# Reading a minibinder's interface with tail assembly chaperone G

A valine sits at the end of a helix in our target, phage tail assembly chaperone G from Bacillaceae, and the starting minibinder surrounds it with phenylalanine rings. All structures and outcomes here are computed predictions, not measurements.

Target: MTQKRITIKLWSDAEQKEKTYVAPRTSAKTLLDALRLNKKAEDTVEDLEKSIKVLEEQIKFMVDIFGKQFTYDEFFEGLQSFEISGEISRVLAEVVGYKKIDEEDPDFLQPTETGATSEQ

Starting binder: SEELRRRLRAALRALREVLRRLRNGEGSEEELLREFLALKAEFRRLEQEATAREAAAIFFALNFLDMILYGGFNVSPETLARFERAVSRRIREV

Modelled complex:
């Protein structure tokens, strides 16, 4: 498990640049809330309307994880539309301590005969 | 367009099949991960061409892929079956 601080990069229209935010230390409550929210997202996947409401809850939770350093609108507008679910899923996975995935790693996308699972 | 919807249905069927294999423990983790990443790339390409009708199905597919990819296969078989049913519904609606 990686011990890195949780970060996110959002485009800022007001400043016309990309900003990097670092999450403060998270509490056990934050961990439990992340687990509950993940479960809720899984339970509502068959209902589009409920899934959209869960997405809104997830964005509010992102604001809380990062100590309100940005607003709901700044998160929502600071990412391209196709990046929103991926960034939410990544941050939530880091909060709960799941193994990290780097989607852009060419080695990860190539056939590998000896890619040890304890590596990465 | 009609071709876009055909491509979308094909991608959704491929997603459902990979979900089924993951749920049943078929194939290696590495193989399934490559298939999920390839599917994610295809859905991102489809999104660039989509209208509002196709966008909902693509949103669901990307969300499912991200939950699995970042959840590290910790998604339960029960949840995977739920994903499969949701994908089946989107195929019928597209």

Each mutant is made from the parent sequence, meaning the best binder so far.

## Along the target helix bearing Ser85

Problem: Binder Phe60 rests against target Val45 and Leu48. Binder Tyr70 lies on target Ser89 and Arg90 and hydrogen-bonds to Glu103. Is the binder with F60V and Y70W predicted to be weaker or stronger?

Solution: Much weaker in the prediction, so both mutations are dropped. The mutant has no reliable placement on the target. Valine may cover too little surface, or tryptophan may not fit where tyrosine does.

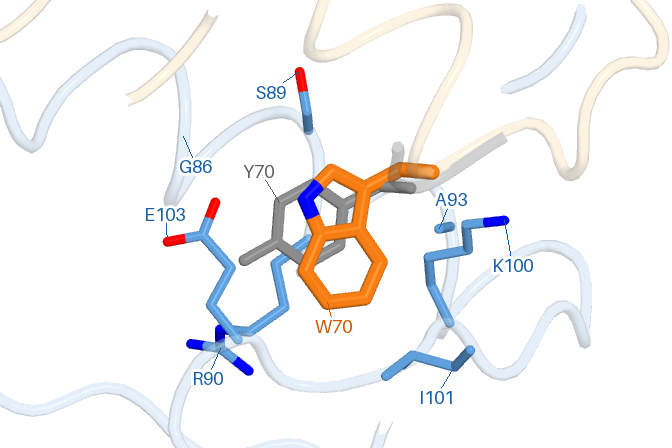
Y70W, with the old side chain gray, the new one orange, and target residues including Ser89, Arg90 and Glu103 blue. Dashes in these pictures mark polar contacts in a single prediction; the discussion ignores those that don't recur across predictions.

Problem: Binder Arg34 has no steady partner, while Asp66 hydrogen-bonds to target Ser85 and the Gly86 backbone. R34K with D66E would impair predicted recognition. True?

Solution: True, predicted recognition is severely impaired, and the parent sequence stays. No dependable complex emerges. Asp66 is the likelier sensitive position, since glutamate's extra carbon could push the acid past its partners.

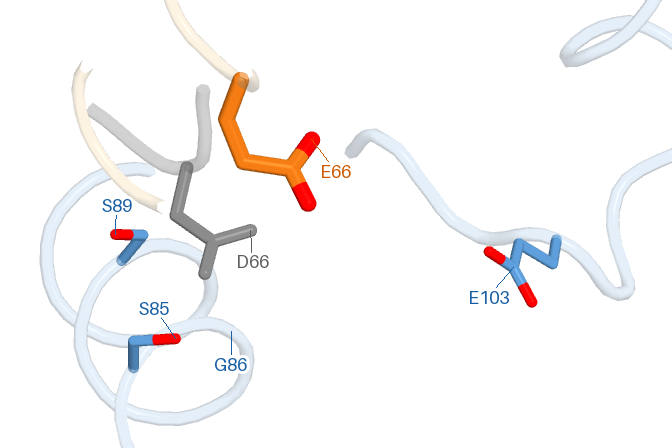
D66E beside target Ser85, Gly86, Ser89 and Glu103.

Problem: Binder Glu47 only grazes target Ser81 and Phe82. Does E47R confer improved recognition in the model?

Solution: No, modelled recognition worsens greatly, and the mutation is discarded. The binder's position becomes uncertain. Perhaps this edge cannot accommodate a long, positive side chain.

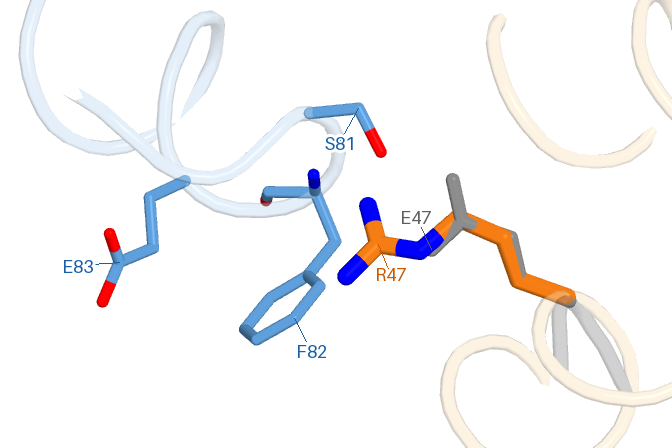
E47R, laid onto the parent's pose, near target Ser81, Phe82 and Glu83.

## Target Phe82 and the stretch from Glu42 to Leu48

Problem: Binder Glu47 borders target Phe82, and binder Phe60 covers target Val45 and Leu48. Should we expect weaker or stronger binding with E47V and F60Y?

Solution: Neither: predicted binding is about the same, so the parent sequence stays. Binder Val47 meets target Phe82, and binder Tyr60 keeps only target Leu48. Binder Phe59 and Arg82 lose target Leu55 and Val45, respectively. Gains and losses may cancel.

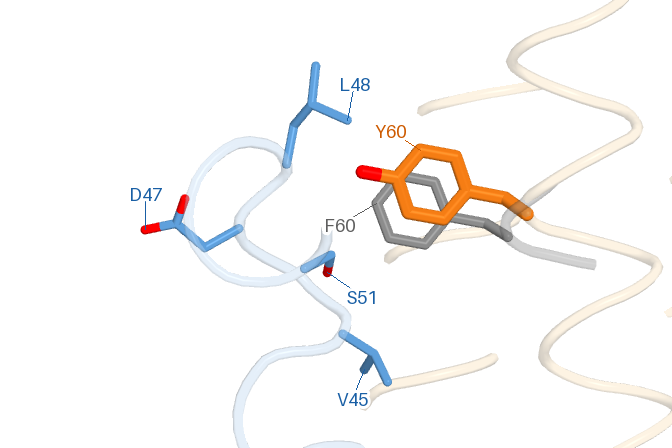
F60Y near target Val45, Asp47, Leu48 and Ser51.

Problem: Binder Arg44 leans on target Phe82, and binder Phe60 on target Val45 and Leu48. R44K with F60I would impair predicted recognition. True?

Solution: Not true; recognition is predicted to improve, and both mutations enter the parent sequence. Binder Lys44 still meets target Phe82, while binder Ile60 touches only target Leu48. These contacts do not explain the gain, and neither mutation can be credited alone.

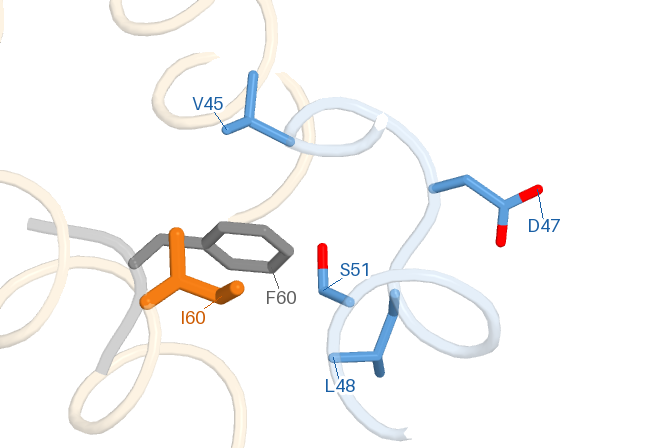
F60I near target Val45, Asp47, Leu48 and Ser51.

Problem: Binder Glu30 makes no lasting contact, while Arg89 hydrogen-bonds to the backbone of target Glu46. Do E30M and R89N improve predicted recognition?

Solution: No, it worsens sharply in the model, and neither is kept. Binder Met30 reaches target Pro111, but binder Asn89 only brushes target Glu46. Asparagine is probably too short to keep the backbone bond.

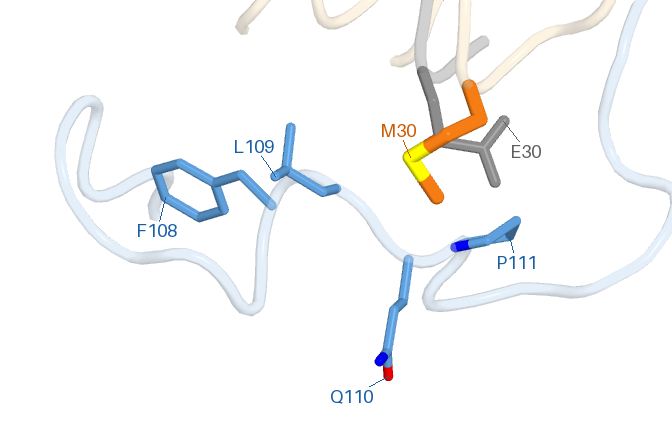
E30M beside target Phe108, Leu109, Gln110 and Pro111.

Problem: Binder Lys44 touches target Phe82, and binder Met67 lies against target Glu42. Is the binder with K44R and M67Q modelled as weaker or stronger?

Solution: Far weaker by prediction, so the parent sequence stands. Binder Arg44 keeps target Phe82, while binder Gln67 scarcely reaches target Glu42 and Ser89. Losing methionine's nonpolar packing is a plausible cause, though restoring arginine may contribute.

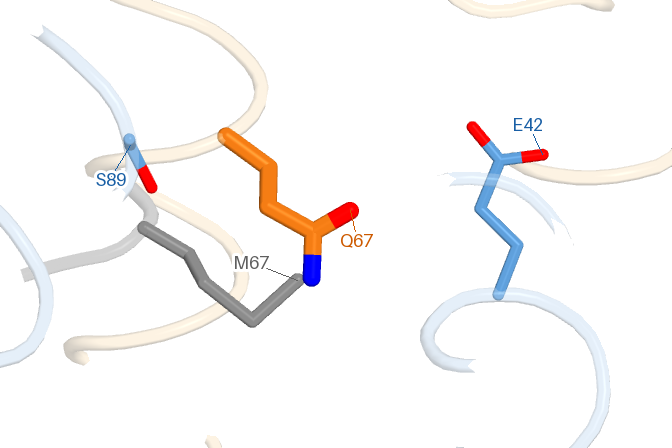
M67Q with target Glu42 and Ser89.

## In and around the binder's third helix

Problem: Neither binder Thr51, in a loop, nor Leu65, in the third helix, steadily touches the target. T51N with L65I would impair predicted recognition. True?

Solution: Not true; computed recognition improves, and both are carried forward. Neither new residue engages the target, but binder Asn63 now meets target Ser85, while binder Ala56 and Ile60 leave target Leu48. The effect may be indirect, through how the helix sits.

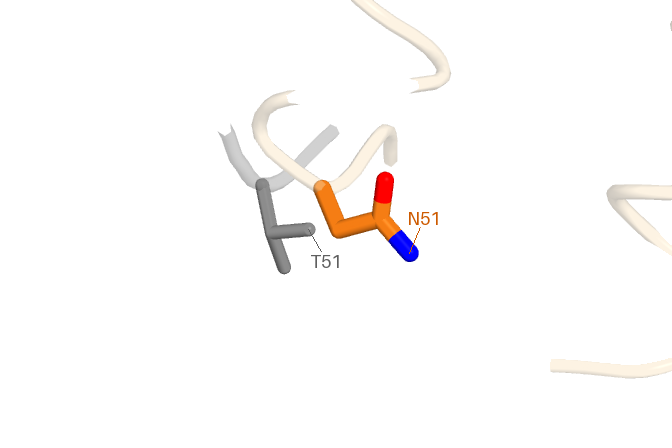
T51N, with no target residue close enough to draw.

Problem: Binder Phe64 presses on target Val45. Does F64I confer improved recognition in the model?

Solution: Yes, predicted recognition improves greatly, and this mutant becomes the parent sequence. Binder Ile64 keeps target Val45. Binder Ala56 regains target Leu48, and binder Phe59 adds target Leu48 and Ser51. Binder Asn63's packing on target Ser85 goes, as does binder Thr79's hydrogen bond to target Glu42. The compact, branched isoleucine probably lets the helix settle more snugly.

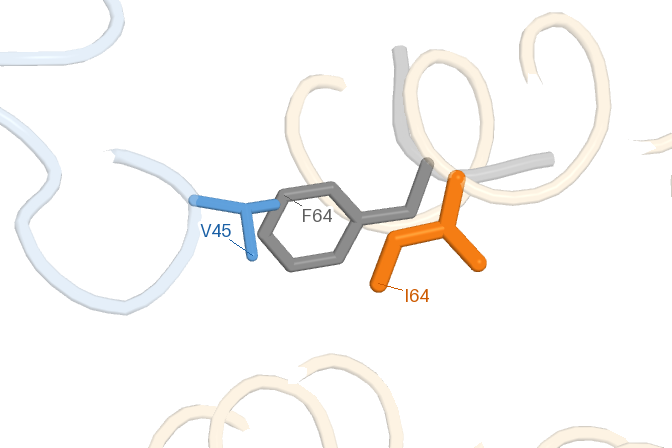
F64I against target Val45.

Problem: Binder Arg45 has no regular partner, and Arg90 lightly touches target Glu46 and Leu48. Is predicted binding weaker or stronger with R45H and R90L?

Solution: Predicted binding is much weaker, and both are dropped. Neither new residue holds a contact, and binder Arg89 loses its bond to the target Glu46 backbone. Removing positive charge beside this acidic loop may be responsible.

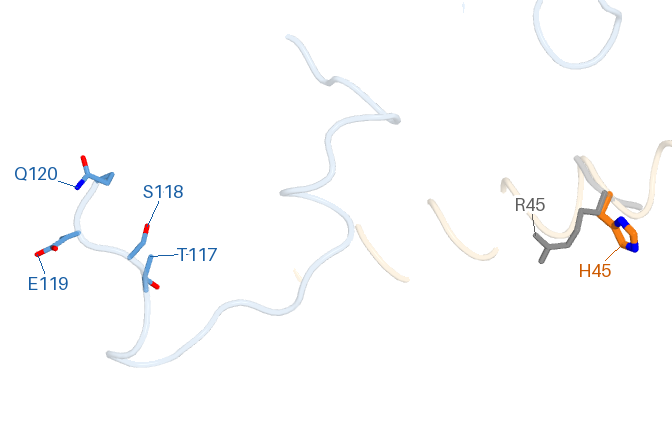
R45H with target Thr117, Ser118, Glu119 and Gln120.

Problem: Binder Arg34 now skims the target around Phe108, while binder Phe59 nestles among target Leu48, Ser51, Ile52 and Leu55. R34N with F59Q would impair predicted recognition. True?

Solution: True, modelled recognition suffers badly, so the parent sequence stays. No trustworthy bound arrangement results. Polar glutamine likely suits this greasy patch poorly, although R34N may share the blame.

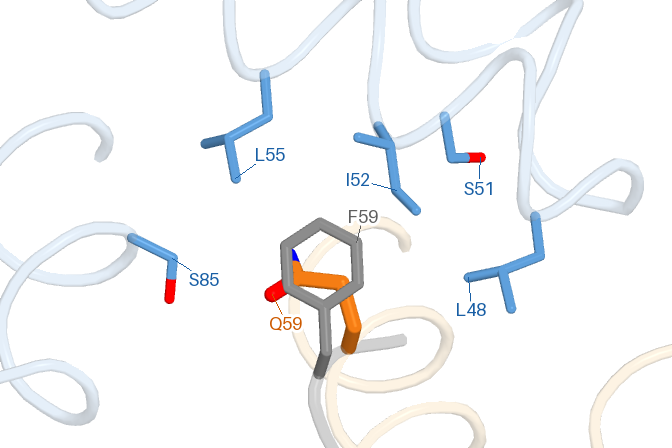
F59Q among target Leu48, Ser51, Ile52 and Leu55.

## The surfaces around target Glu46 and Glu103

Problem: Binder Leu33 touches target Phe108, and binder Ala86 sits against target Val45 and Glu46. Do L33Y and A86V improve predicted recognition?

Solution: No, it is computed to be far worse, and neither is kept. Binder Tyr33 adds target Ile101, Leu109 and a bond to the Asp102 backbone. Binder Val86 keeps alanine's partners, but Arg85 loses its salt bridge to target Glu46, and binder Arg82 leaves target Val45. The bulkier valine may push its neighbours away.

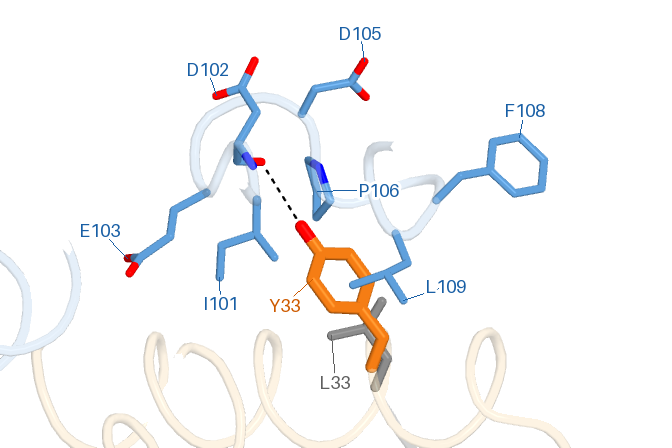
L33Y near target Ile101, Asp102, Phe108 and Leu109.

Problem: Binder Asp66 bonds to target Ser85 and Gly86, close to the like-charged Glu103. Binder Arg82 lies along target Val45 and Glu46 and salt-bridges Asp43. Should D66N with R82K give weaker or stronger predicted binding?

Solution: Neither; the prediction hardly changes, and the parent sequence stays. Binder Asn66 keeps the bond to target Ser85 and sheds the repulsion, but loses the backbone bond. Binder Lys82 keeps the salt bridge, but loses packing and approaches the target's positive Lys39. These trades may balance.

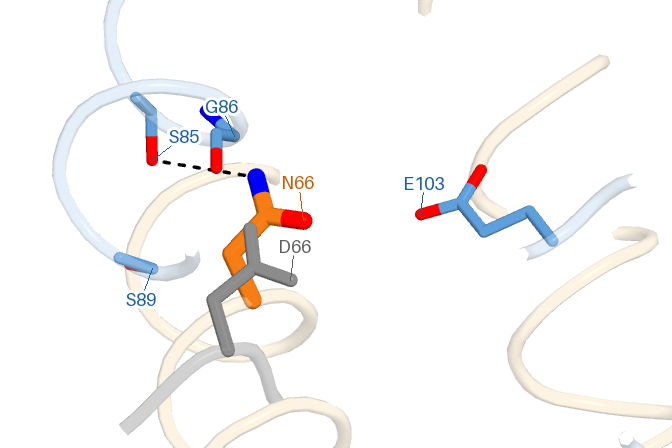
D66N beside target Ser85, Gly86, Ser89 and Glu103.

Problem: Binder Arg34 grazes the region of target Phe108, and binder Leu37 rests on target Glu103. R34K with L37K would impair predicted recognition. True?

Solution: Not true; modelled recognition stays about steady, and the parent sequence is retained. Binder Lys34 has no stable contact, and Lys37 just brushes target Asp102. This edge seems tolerant, which points further to D66E as the trouble in the earlier R34K mutant.

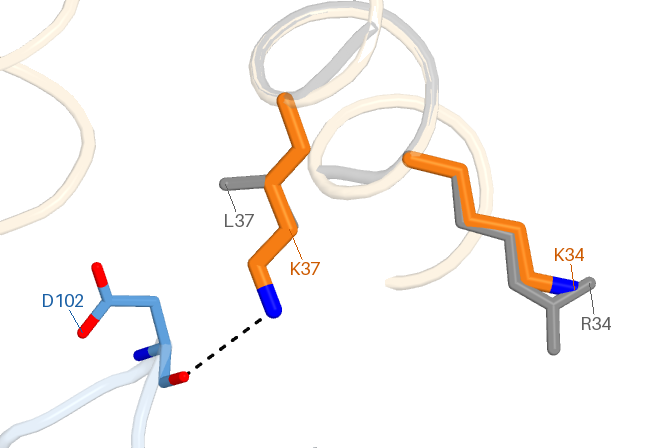
L37K and R34K near target Asp102, with the old binder laid onto the new pose.

Problem: Binder Arg45 lacks a steady contact, and Ile64 sits on target Val45. Do R45K and I64M improve predicted recognition?

Solution: No, predicted recognition worsens, and both are dropped. Binder Lys45 stays unengaged and Met64 still meets target Val45, but binder Asn63 loses a hydrogen bond to target Ser85. Methionine, like phenylalanine, may be too long to seat the helix well, though its effect is not isolated here.

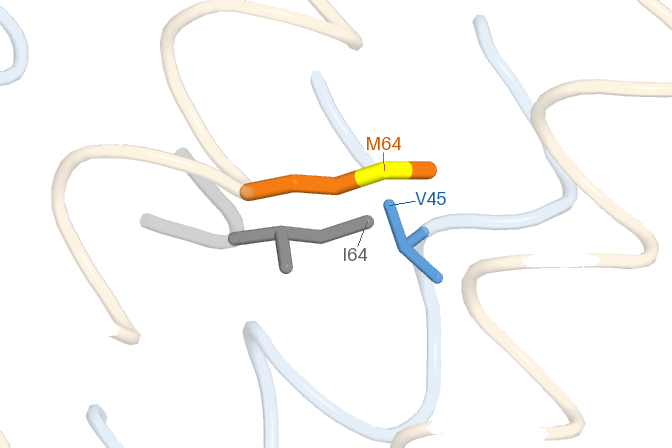
I64M against target Val45.

Problem: Binder Tyr70 spans target Ser89, Arg90, Ile101 and Glu103, hydrogen-bonding to that glutamate. Is the binder with Y70P expected to be weaker or stronger?

Solution: Weaker in the model, so tyrosine stays. Binder Pro70 keeps only target Ser89 and Arg90. Binder Leu37 and Lys40 lose target Glu103, salt bridge included, although binder Asp66 and Met67 gain contacts elsewhere. Tyrosine's reach and hydroxyl probably help hold this target loop, and proline may also distort the helix.

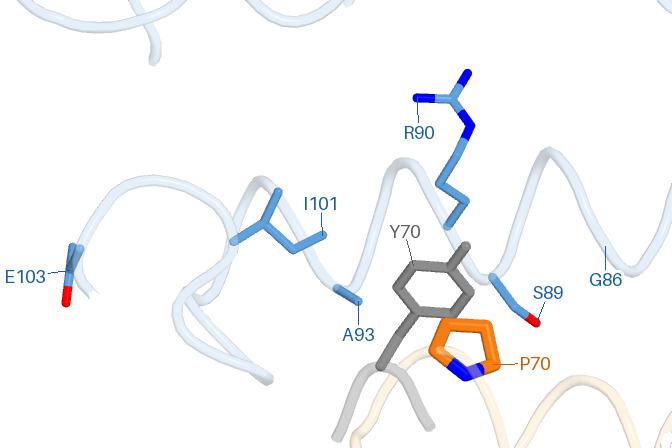
Y70P near target Ser89, Arg90, Ile101 and Glu103.

## The whole interface

The best design carries R44K, T51N, F60I, F64I and L65I, and is predicted to bind far better than the start, with a confidently modelled interface.

Its sequence: SEELRRRLRAALRALREVLRRLRNGEGSEEELLREFLALKAEFKRLEQEANAREAAAIFIALNIIDMILYGGFNVSPETLARFERAVSRRIREV

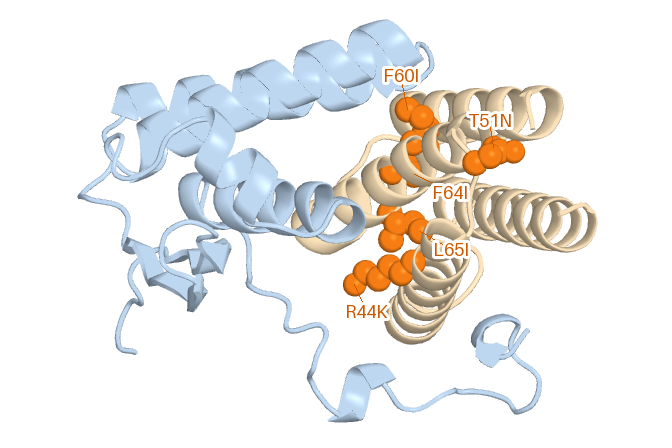
The final complex, with the target pale blue, the binder pale orange and side chains that differ from the start as orange spheres.

The predictions favor a closely fitted nonpolar centre. Binder Phe59 covers the patch from target Leu48 to Leu55, binder Ile64 sits on target Val45, and binder Met67 lies on target Ala41 and Glu42. Isoleucine at 64 is the only gain traced to a single mutation; binder Lys44 with Ile60, and Asn51 with Ile65, are supported only as pairs.

Around that centre, the predictions favor a short hydrogen-bonding side chain, Asp or Asn, at binder position 66 facing target Ser85, and binder Tyr70 and Lys40 facing target Glu103. Positive side chains at binder positions 82, 85, 89 and perhaps 90 suit target Asp43 and Glu46, with a small alanine at binder position 86.

They disfavor arginine at binder position 47 and proline at 70. With less certainty, because these mutations come in pairs, they also argue against glutamine at 59 or 67, methionine at 64, glutamate at 66, extra bulk at 86, and removing arginine from 89 or 90.